Client: The target is YabA, a DNA replication initiation control protein from Limosilactobacillus, which restrains the start of replication in bacteria. Its sequence is: MFANQRAKLATLKNQVLALKTSTAQLAQNTKRLQTEVAHLSPVVSDLQAEVSRFQTKIAPHVEKIQAVLKTVQERQQ
Client: The starting binder, a 78-residue miniprotein, is: MSEEEKEELREELEEILEFVEEAREKADEAAAEVLEALKRSDSKIPAERKRAIIEILVLILSDTDRAHRLVVEMLKEL

A model of the two together, with the target as the first chain:
């Protein structure tokens, strides 16, 4: 009858994992962008600078999200 | 889950929402700047690399959007 609470916990755990995955994909794709641009010649330095600035803007937010999610996951254990 | 644990989780998800919203805003701004730089360098970049850069930008924006939707959904159901 009250399997509801167990189902809600499983759903929450899956949602936390999905959020962790999306955040990791963001970090990975930002790194991929930097890699794709890093092999270009200096003649495209304007593009390289903009991609570097992009990574700098995103990385702190990714790190903060990952830190909070780590705490949430540890409490779920 | 106790009411204390639910409230602690709510506060954490609200903090994550704030970071995700800021990340989305910054990603939108930076993607526009990268696209403008890509346009200025268009003739100097092989077509396949340009396409890969655009595809990765789309994935980045999709990643932030998905993270935002997940956090909003979790807060609604909590």
């Amino acid at each position: 009858m009250f399997a509801n609470q167990r189902a809600k916990l499983a759903t929450l755990k899956n949602q936390v994992l999905a959020l962790k995955t999306s955040t990791a994909q963001l970090a990975q794709n930002t790194k991929r962008l930097q890699t794709e641009v890093a092999h270009l010649s200096p003649v495209v330095s304007d593009l390289q600078a903009e991609v570097s600035r992009f990574q700098t803007k995103i990385a702190p937010h990714v790190e903060k999200i990952q830190a909070v999610l780590k705490t949430v996951q540890e409490r779920q254990q | 889950m106790s009411e204390e644990e639910k409230e602690e989780l709510r506060e954490e998800l609200e903090e994550i929402l704030e970071f995700v919203e800021e990340a989305r805003e910054k990603a939108d701004e930076a993607a526009a700047e990268v696209l403008e730089a890509l346009k200025r360098s268009d003739s100097k970049i092989p077509a396949e690399r340009k396409r890969a850069i655009i595809e990765i930008l789309v994935l980045i924006l999709s990643d932030t959007d998905r993270a935002h939707r997940l956090v909003v959904e979790m807060l609604k159901e909590l």
Client: What does the site look like?

Consultant: It is nearly all helix, with target Ser41 in a loop. Leucines, valines and isoleucines alternate with charged residues such as Glu36, Glu50, Arg53, Lys57 and Arg75. The binder lays two helices against it, joined by a loop around its Ile45. Structures and binding effects alike are computed, not measured: each effect is inferred from how a structure prediction model rates the interface.

Client: The first step is F19E, in the binder's helix 1. Phe19 packs against target Lys64 and Ile65. What does Glu do there?

Consultant: Predicted affinity is higher, so the swap is carried forward. The binder shifts its pose, and Glu19 forms salt bridges with target Arg53 and Lys57. An acid between two basic residues is a likely reason, though the shift changes other contacts too.

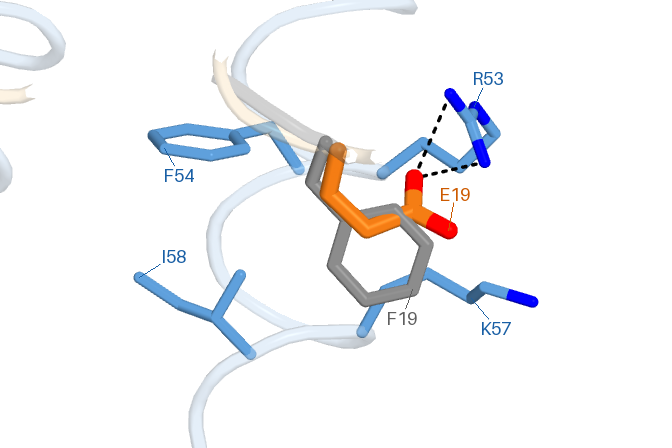
F19E, with the old side chain in gray, the new one in orange and target residues Arg53, Phe54, Lys57 and Ile58 in blue. Throughout, dashed lines are the polar contacts of just the one model drawn; only those that persist from model to model count as bonds in the text.

Client: Next is R49K/A52K/L59A/E77L, all in helix 2. Arg49 pairs with target Glu36, Ala52 has no steady contact, Leu59 packs on Asn29, and Glu77 lies against Thr11 and Leu12.

Consultant: The four together bring a predicted gain and become part of the best design so far. Lys49 keeps a hydrogen bond to Glu36's backbone, Lys52 adds a salt bridge with Glu36, and Ala59 hardly reaches Asn29. Leu77 packs on Lys8, Thr11 and Leu12. New charge pairing and a greasier end may both help, but nothing separates the four.

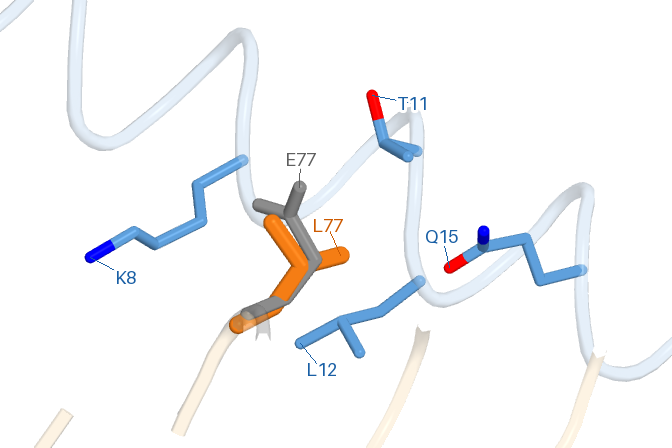
E77L beside target residues Lys8, Thr11, Leu12 and Gln15.

Client: Then E73Q, also in helix 2. Glu73 only grazes target Gln15.

Consultant: Predicted affinity is essentially unchanged, and the best design so far stays as it was. Gln73 gains a hydrogen bond to Gln15, while Leu77 loses its packing on Lys8. One small polar contact seems to count for little here.

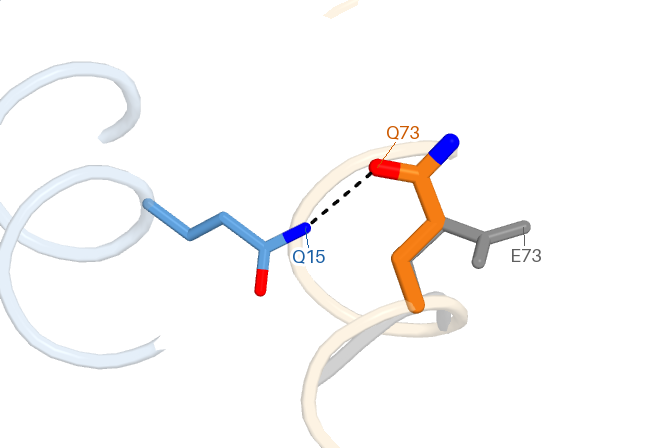
E73Q beside target residue Gln15.

Client: The next step is E12Y in helix 1. Glu12 hydrogen-bonds to target His61, has a salt bridge with Lys64 and packs on Ile65.

Consultant: No real change is predicted, so Glu12 stays. Tyr12 packs on the same three residues without the salt bridge. Aromatic contact may make up for the lost charge pair.

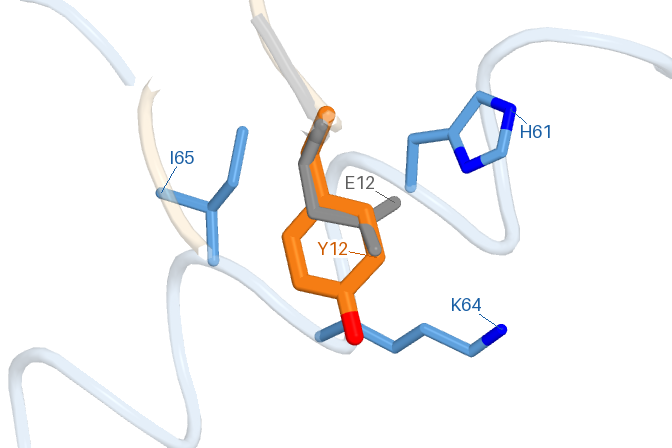
E12Y beside target residues His61, Lys64 and Ile65.

Client: What about E15A/L78V? Glu15, in helix 1, packs on target His61, and Leu78, at the chain's end, just brushes Leu12.

Consultant: Predicted affinity holds level, and the pair is not kept. Ala15 still packs on His61 and Val78 now packs on Leu12. Position 15 apparently doesn't depend on its charge.

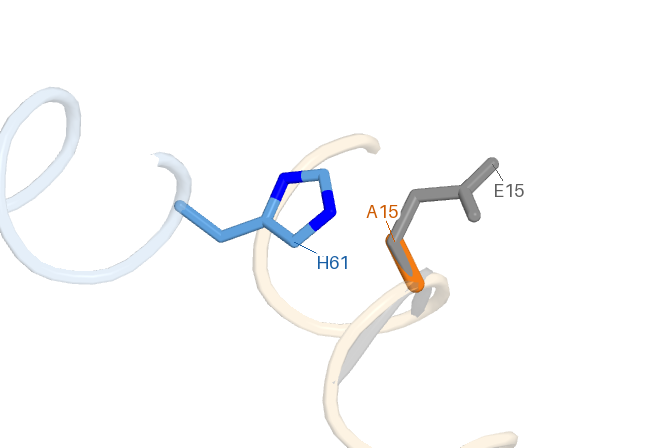
E15A beside target residue His61.

Client: Now E5D/A23V, both in helix 1. Glu5 packs on target Val68 and has a salt bridge with Arg75; Ala23 packs on Phe54.

Consultant: Predicted affinity increases, and both swaps are carried forward. Asp5 keeps the salt bridge and packs on Val72. Val23 reaches Leu26, Glu50, Val51 and Phe54, and Glu8 gains a salt bridge with Lys64. The larger nonpolar side chain at 23 is a plausible contributor, but the two swaps come as a pair.

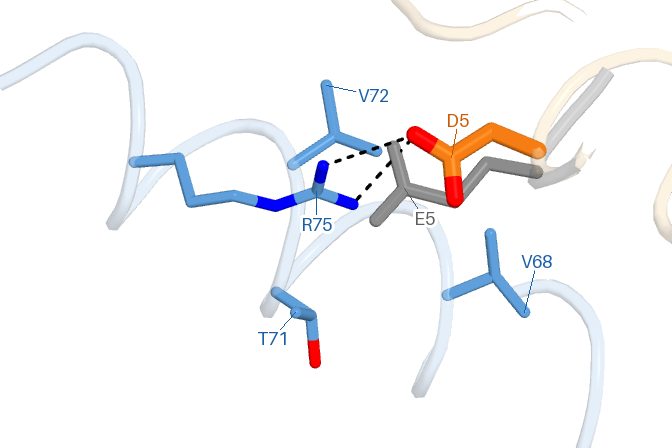
E5D beside target residues Val68, Thr71, Val72 and Arg75.

Client: The next step is E12D/E33H/I60K/L77M. Glu12 touches target His61, Lys64 and Ile65; Glu33 packs on Val43; Ile60 sits among Leu26, Asn29, Thr30 and Leu33; Leu77 packs on Thr11 and Leu12.

Consultant: This set is expected to hurt badly, and it is dropped. Asp12, His33 and Met77 largely keep their neighbors, but Lys60 touches only Leu26 and Leu47, and Glu8 loses its salt bridge with Lys64. A charge in a mostly greasy pocket is the likeliest problem, though the four aren't tested singly.

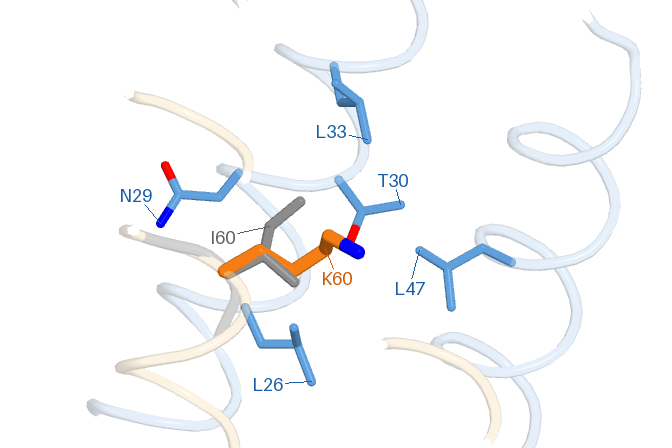
I60K beside target residues Leu26, Asn29, Thr30, Leu33 and Leu47.

Client: Then E22R/D63L/R66Y/M74L. Glu22 pairs with target Arg53 but sits near Glu50. Asp63 hydrogen-bonds to Asn29 and to Leu26's backbone, Arg66 packs on Ser22, and Met74 packs on Leu12, Gln15, Val16 and Leu19.

Consultant: Predicted affinity barely moves, and the set is not adopted. Arg22 switches its salt bridge to Glu50, Leu63 trades hydrogen bonds for packing on Ser22, Gln25 and Leu26, and Tyr66 stays on Ser22. Leu74 loses Leu19. Gains and losses may cancel.

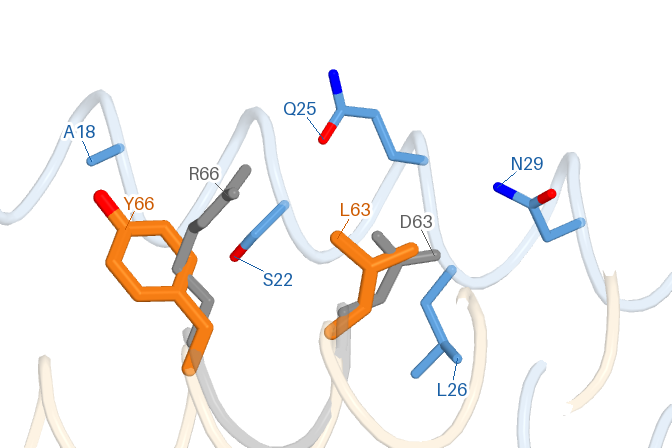
D63L and R66Y beside target residues Ala18, Ser22, Gln25, Leu26 and Asn29.

Client: Next, E12D/L13F/L38V/I45Y. Glu12 contacts target His61, Lys64 and Ile65; Leu13 packs on Ile65; Leu38 grazes Leu40, and Ile45 packs on it.

Consultant: A large predicted loss, so the best design so far stands. Asp12 now pairs with Arg75, and Phe13 packs on Leu12 and Val16 instead of Ile65. Val38 and Tyr45 gain contacts, yet Glu8 loses Lys64 and Glu19 loses Lys57. The bulkier ring at 13 may disturb the fit, but the bundle leaves that open.

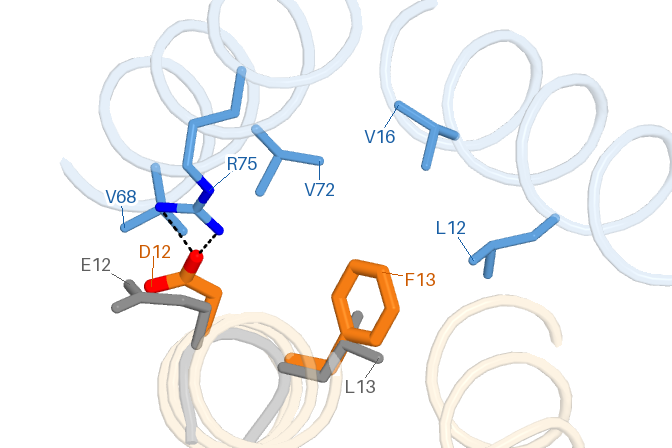
E12D and L13F beside target residues Leu12, Val16, Val68, Val72 and Arg75.

Client: A single swap now: I56L in helix 2. Ile56 packs on target Asn29, Arg32 and Leu33.

Consultant: Predicted affinity stays about where it was, and Ile56 remains. Leu56 keeps Arg32 and Leu33 but gives up Asn29. The two side chains are alike in size and greasiness, which fits the small effect.

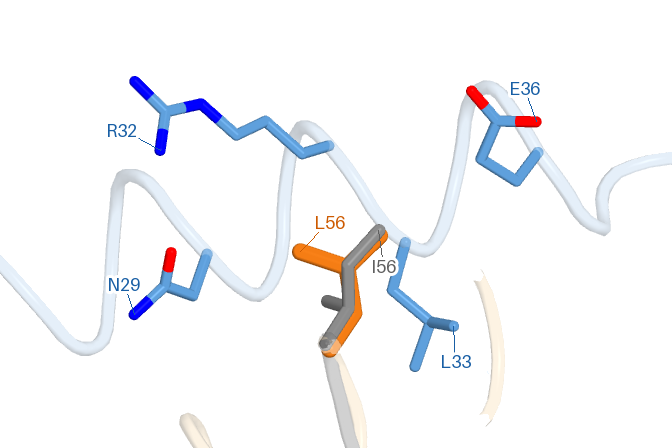
I56L beside target residues Asn29, Arg32, Leu33 and Glu36.

Client: And E22L? Glu22 has a salt bridge with target Arg53 and a like charge nearby in Glu50.

Consultant: It is expected neither to help nor to hurt, and is not kept. Leu22 scarcely meets either residue. Losing an attraction and a repulsion together could explain the balance.

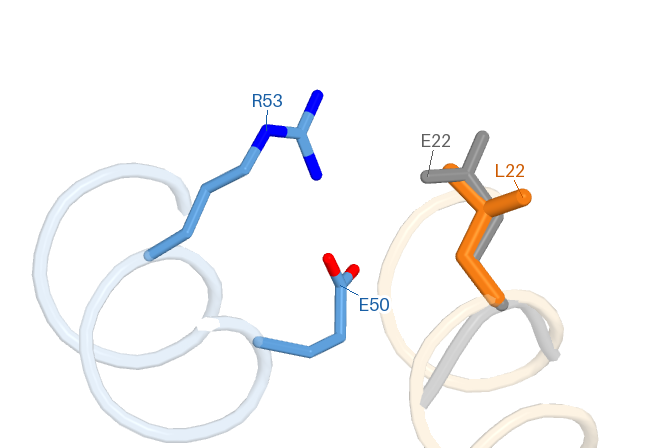
E22L beside target residues Glu50 and Arg53.

Client: The next step returns to position 19 with E19V. Glu19 holds target Arg53 and Lys57, and packs on Phe54 and Ile58.

Consultant: Predicted affinity drops sharply, and Glu19 stays. The pose shifts, leaving Val19 on His61 and Ile65, while Asp5 loses Arg75. Val cannot pair with the two basic residues, which probably matters.

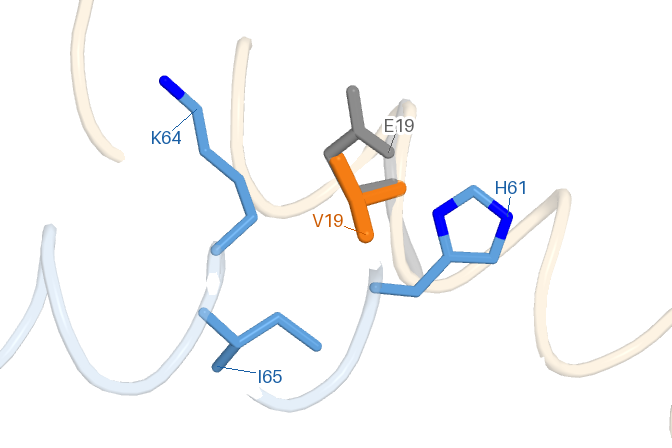
E19V beside target residues His61, Lys64 and Ile65.

Client: Then L9I/L13F/L57H/L78F. Leu9 packs on target Ile65, Val68 and Leu69; Leu13 on Ile65; Leu57 on Leu33; Leu78 grazes Leu12.

Consultant: The set is predicted to bind much more weakly, and is rejected. Ile9 is left grazing Arg75, Phe13 turns to Leu12, Val16 and Val72, and His57 and Phe78 make only slight contact. Lost greasy packing around Leu9 is a reasonable suspect, though no one swap can be blamed.

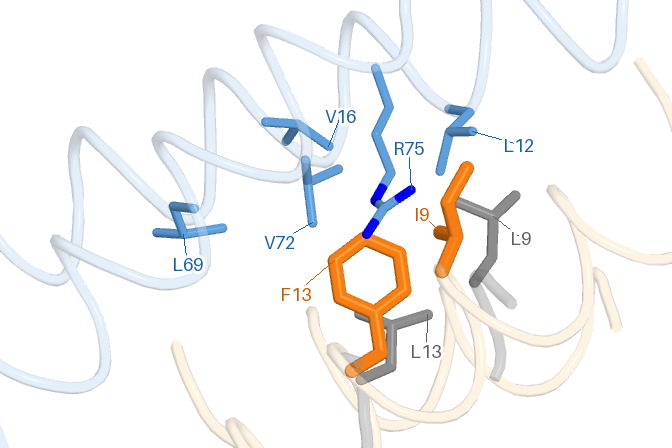
L9I and L13F beside target residues Leu12, Val16, Leu69, Val72 and Arg75.

Client: What of E12N/E15D/E22D/K49F? Glu12 and Glu15 both meet target His61, Glu22 pairs with Arg53, and Lys49 hydrogen-bonds to Glu36's backbone.

Consultant: No clear predicted difference, so none is adopted. Asn12 and Asp15 stay on His61, Asp22 loses Arg53, and Phe49 packs on Glu36 and Val37. These positions look tolerant, at least in combination.

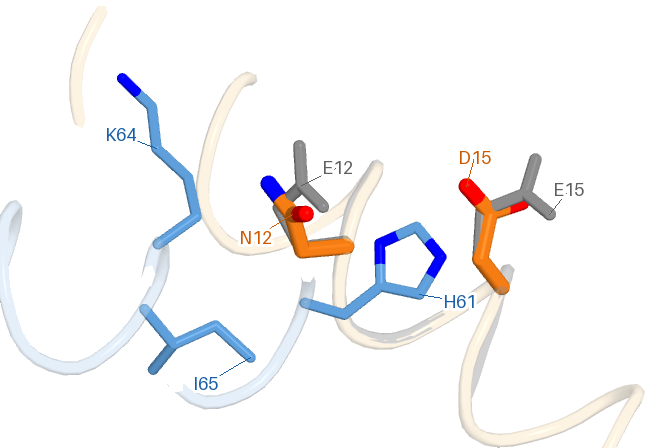
E12N and E15D beside target residues His61, Lys64 and Ile65.

Client: Next is E15T, with Glu15 again packed on target His61.

Consultant: Predicted affinity is much the same, and Glu15 stays. Thr15 also packs on His61, so contact there seems to survive a change of size and charge.

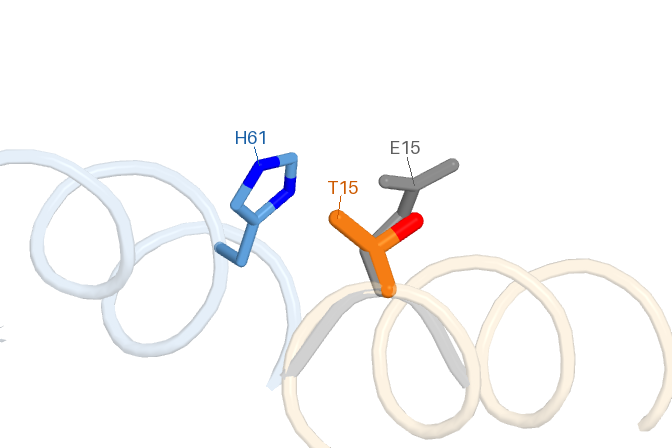
E15T beside target residue His61.

Client: The last step is A59N in helix 2. Ala59 hardly touches target Asn29.

Consultant: This one is also predicted to be neutral. Asn59 only skims Asn29 and Arg32, and Glu19 loses its salt bridge with Lys57. The contacts alone don't explain why that loss costs nothing.

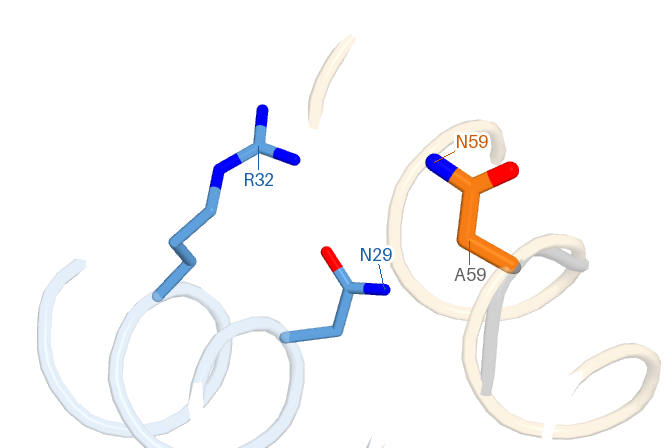
A59N beside target residues Asn29 and Arg32.

Client: So which design comes out on top?

Consultant: The one carrying F19E, R49K/A52K/L59A/E77L and E5D/A23V, with predicted affinity far higher than the start's: MSEEDKEELREELEEILEEVEEVREKADEAAAEVLEALKRSDSKIPAEKKRKIIEILVAILSDTDRAHRLVVEMLKLL

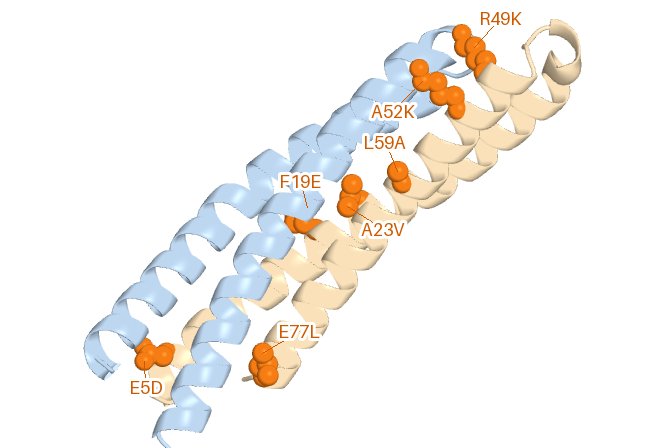
The whole complex, with the target in pale blue, the binder in pale orange and the side chains that differ from the start as orange spheres.

Client: What does this target want from a binder?

Consultant: The predictions most clearly favor an acid at binder position 19, facing target Arg53 and Lys57; both Phe and Val do worse there. They also favor designs with Asp5 near Arg75, Val23 against Leu26, Val51 and Phe54, Lys49 and Lys52 by Glu36, and Leu77 on Thr11 and Leu12, though those swaps arrive in groups and their shares are unknown.

Greasy side chains at 9, 13 and 60 line the nonpolar stretches. It looks wise to avoid Phe at 13 and Lys at 60, but each appears only in losing sets, as does Ile at 9. Positions 15 and 22 tolerate varied side chains, and 12 accepts Tyr alone; Ile56 can become Leu. Such places offer freedom, but little predicted gain from the swaps tried.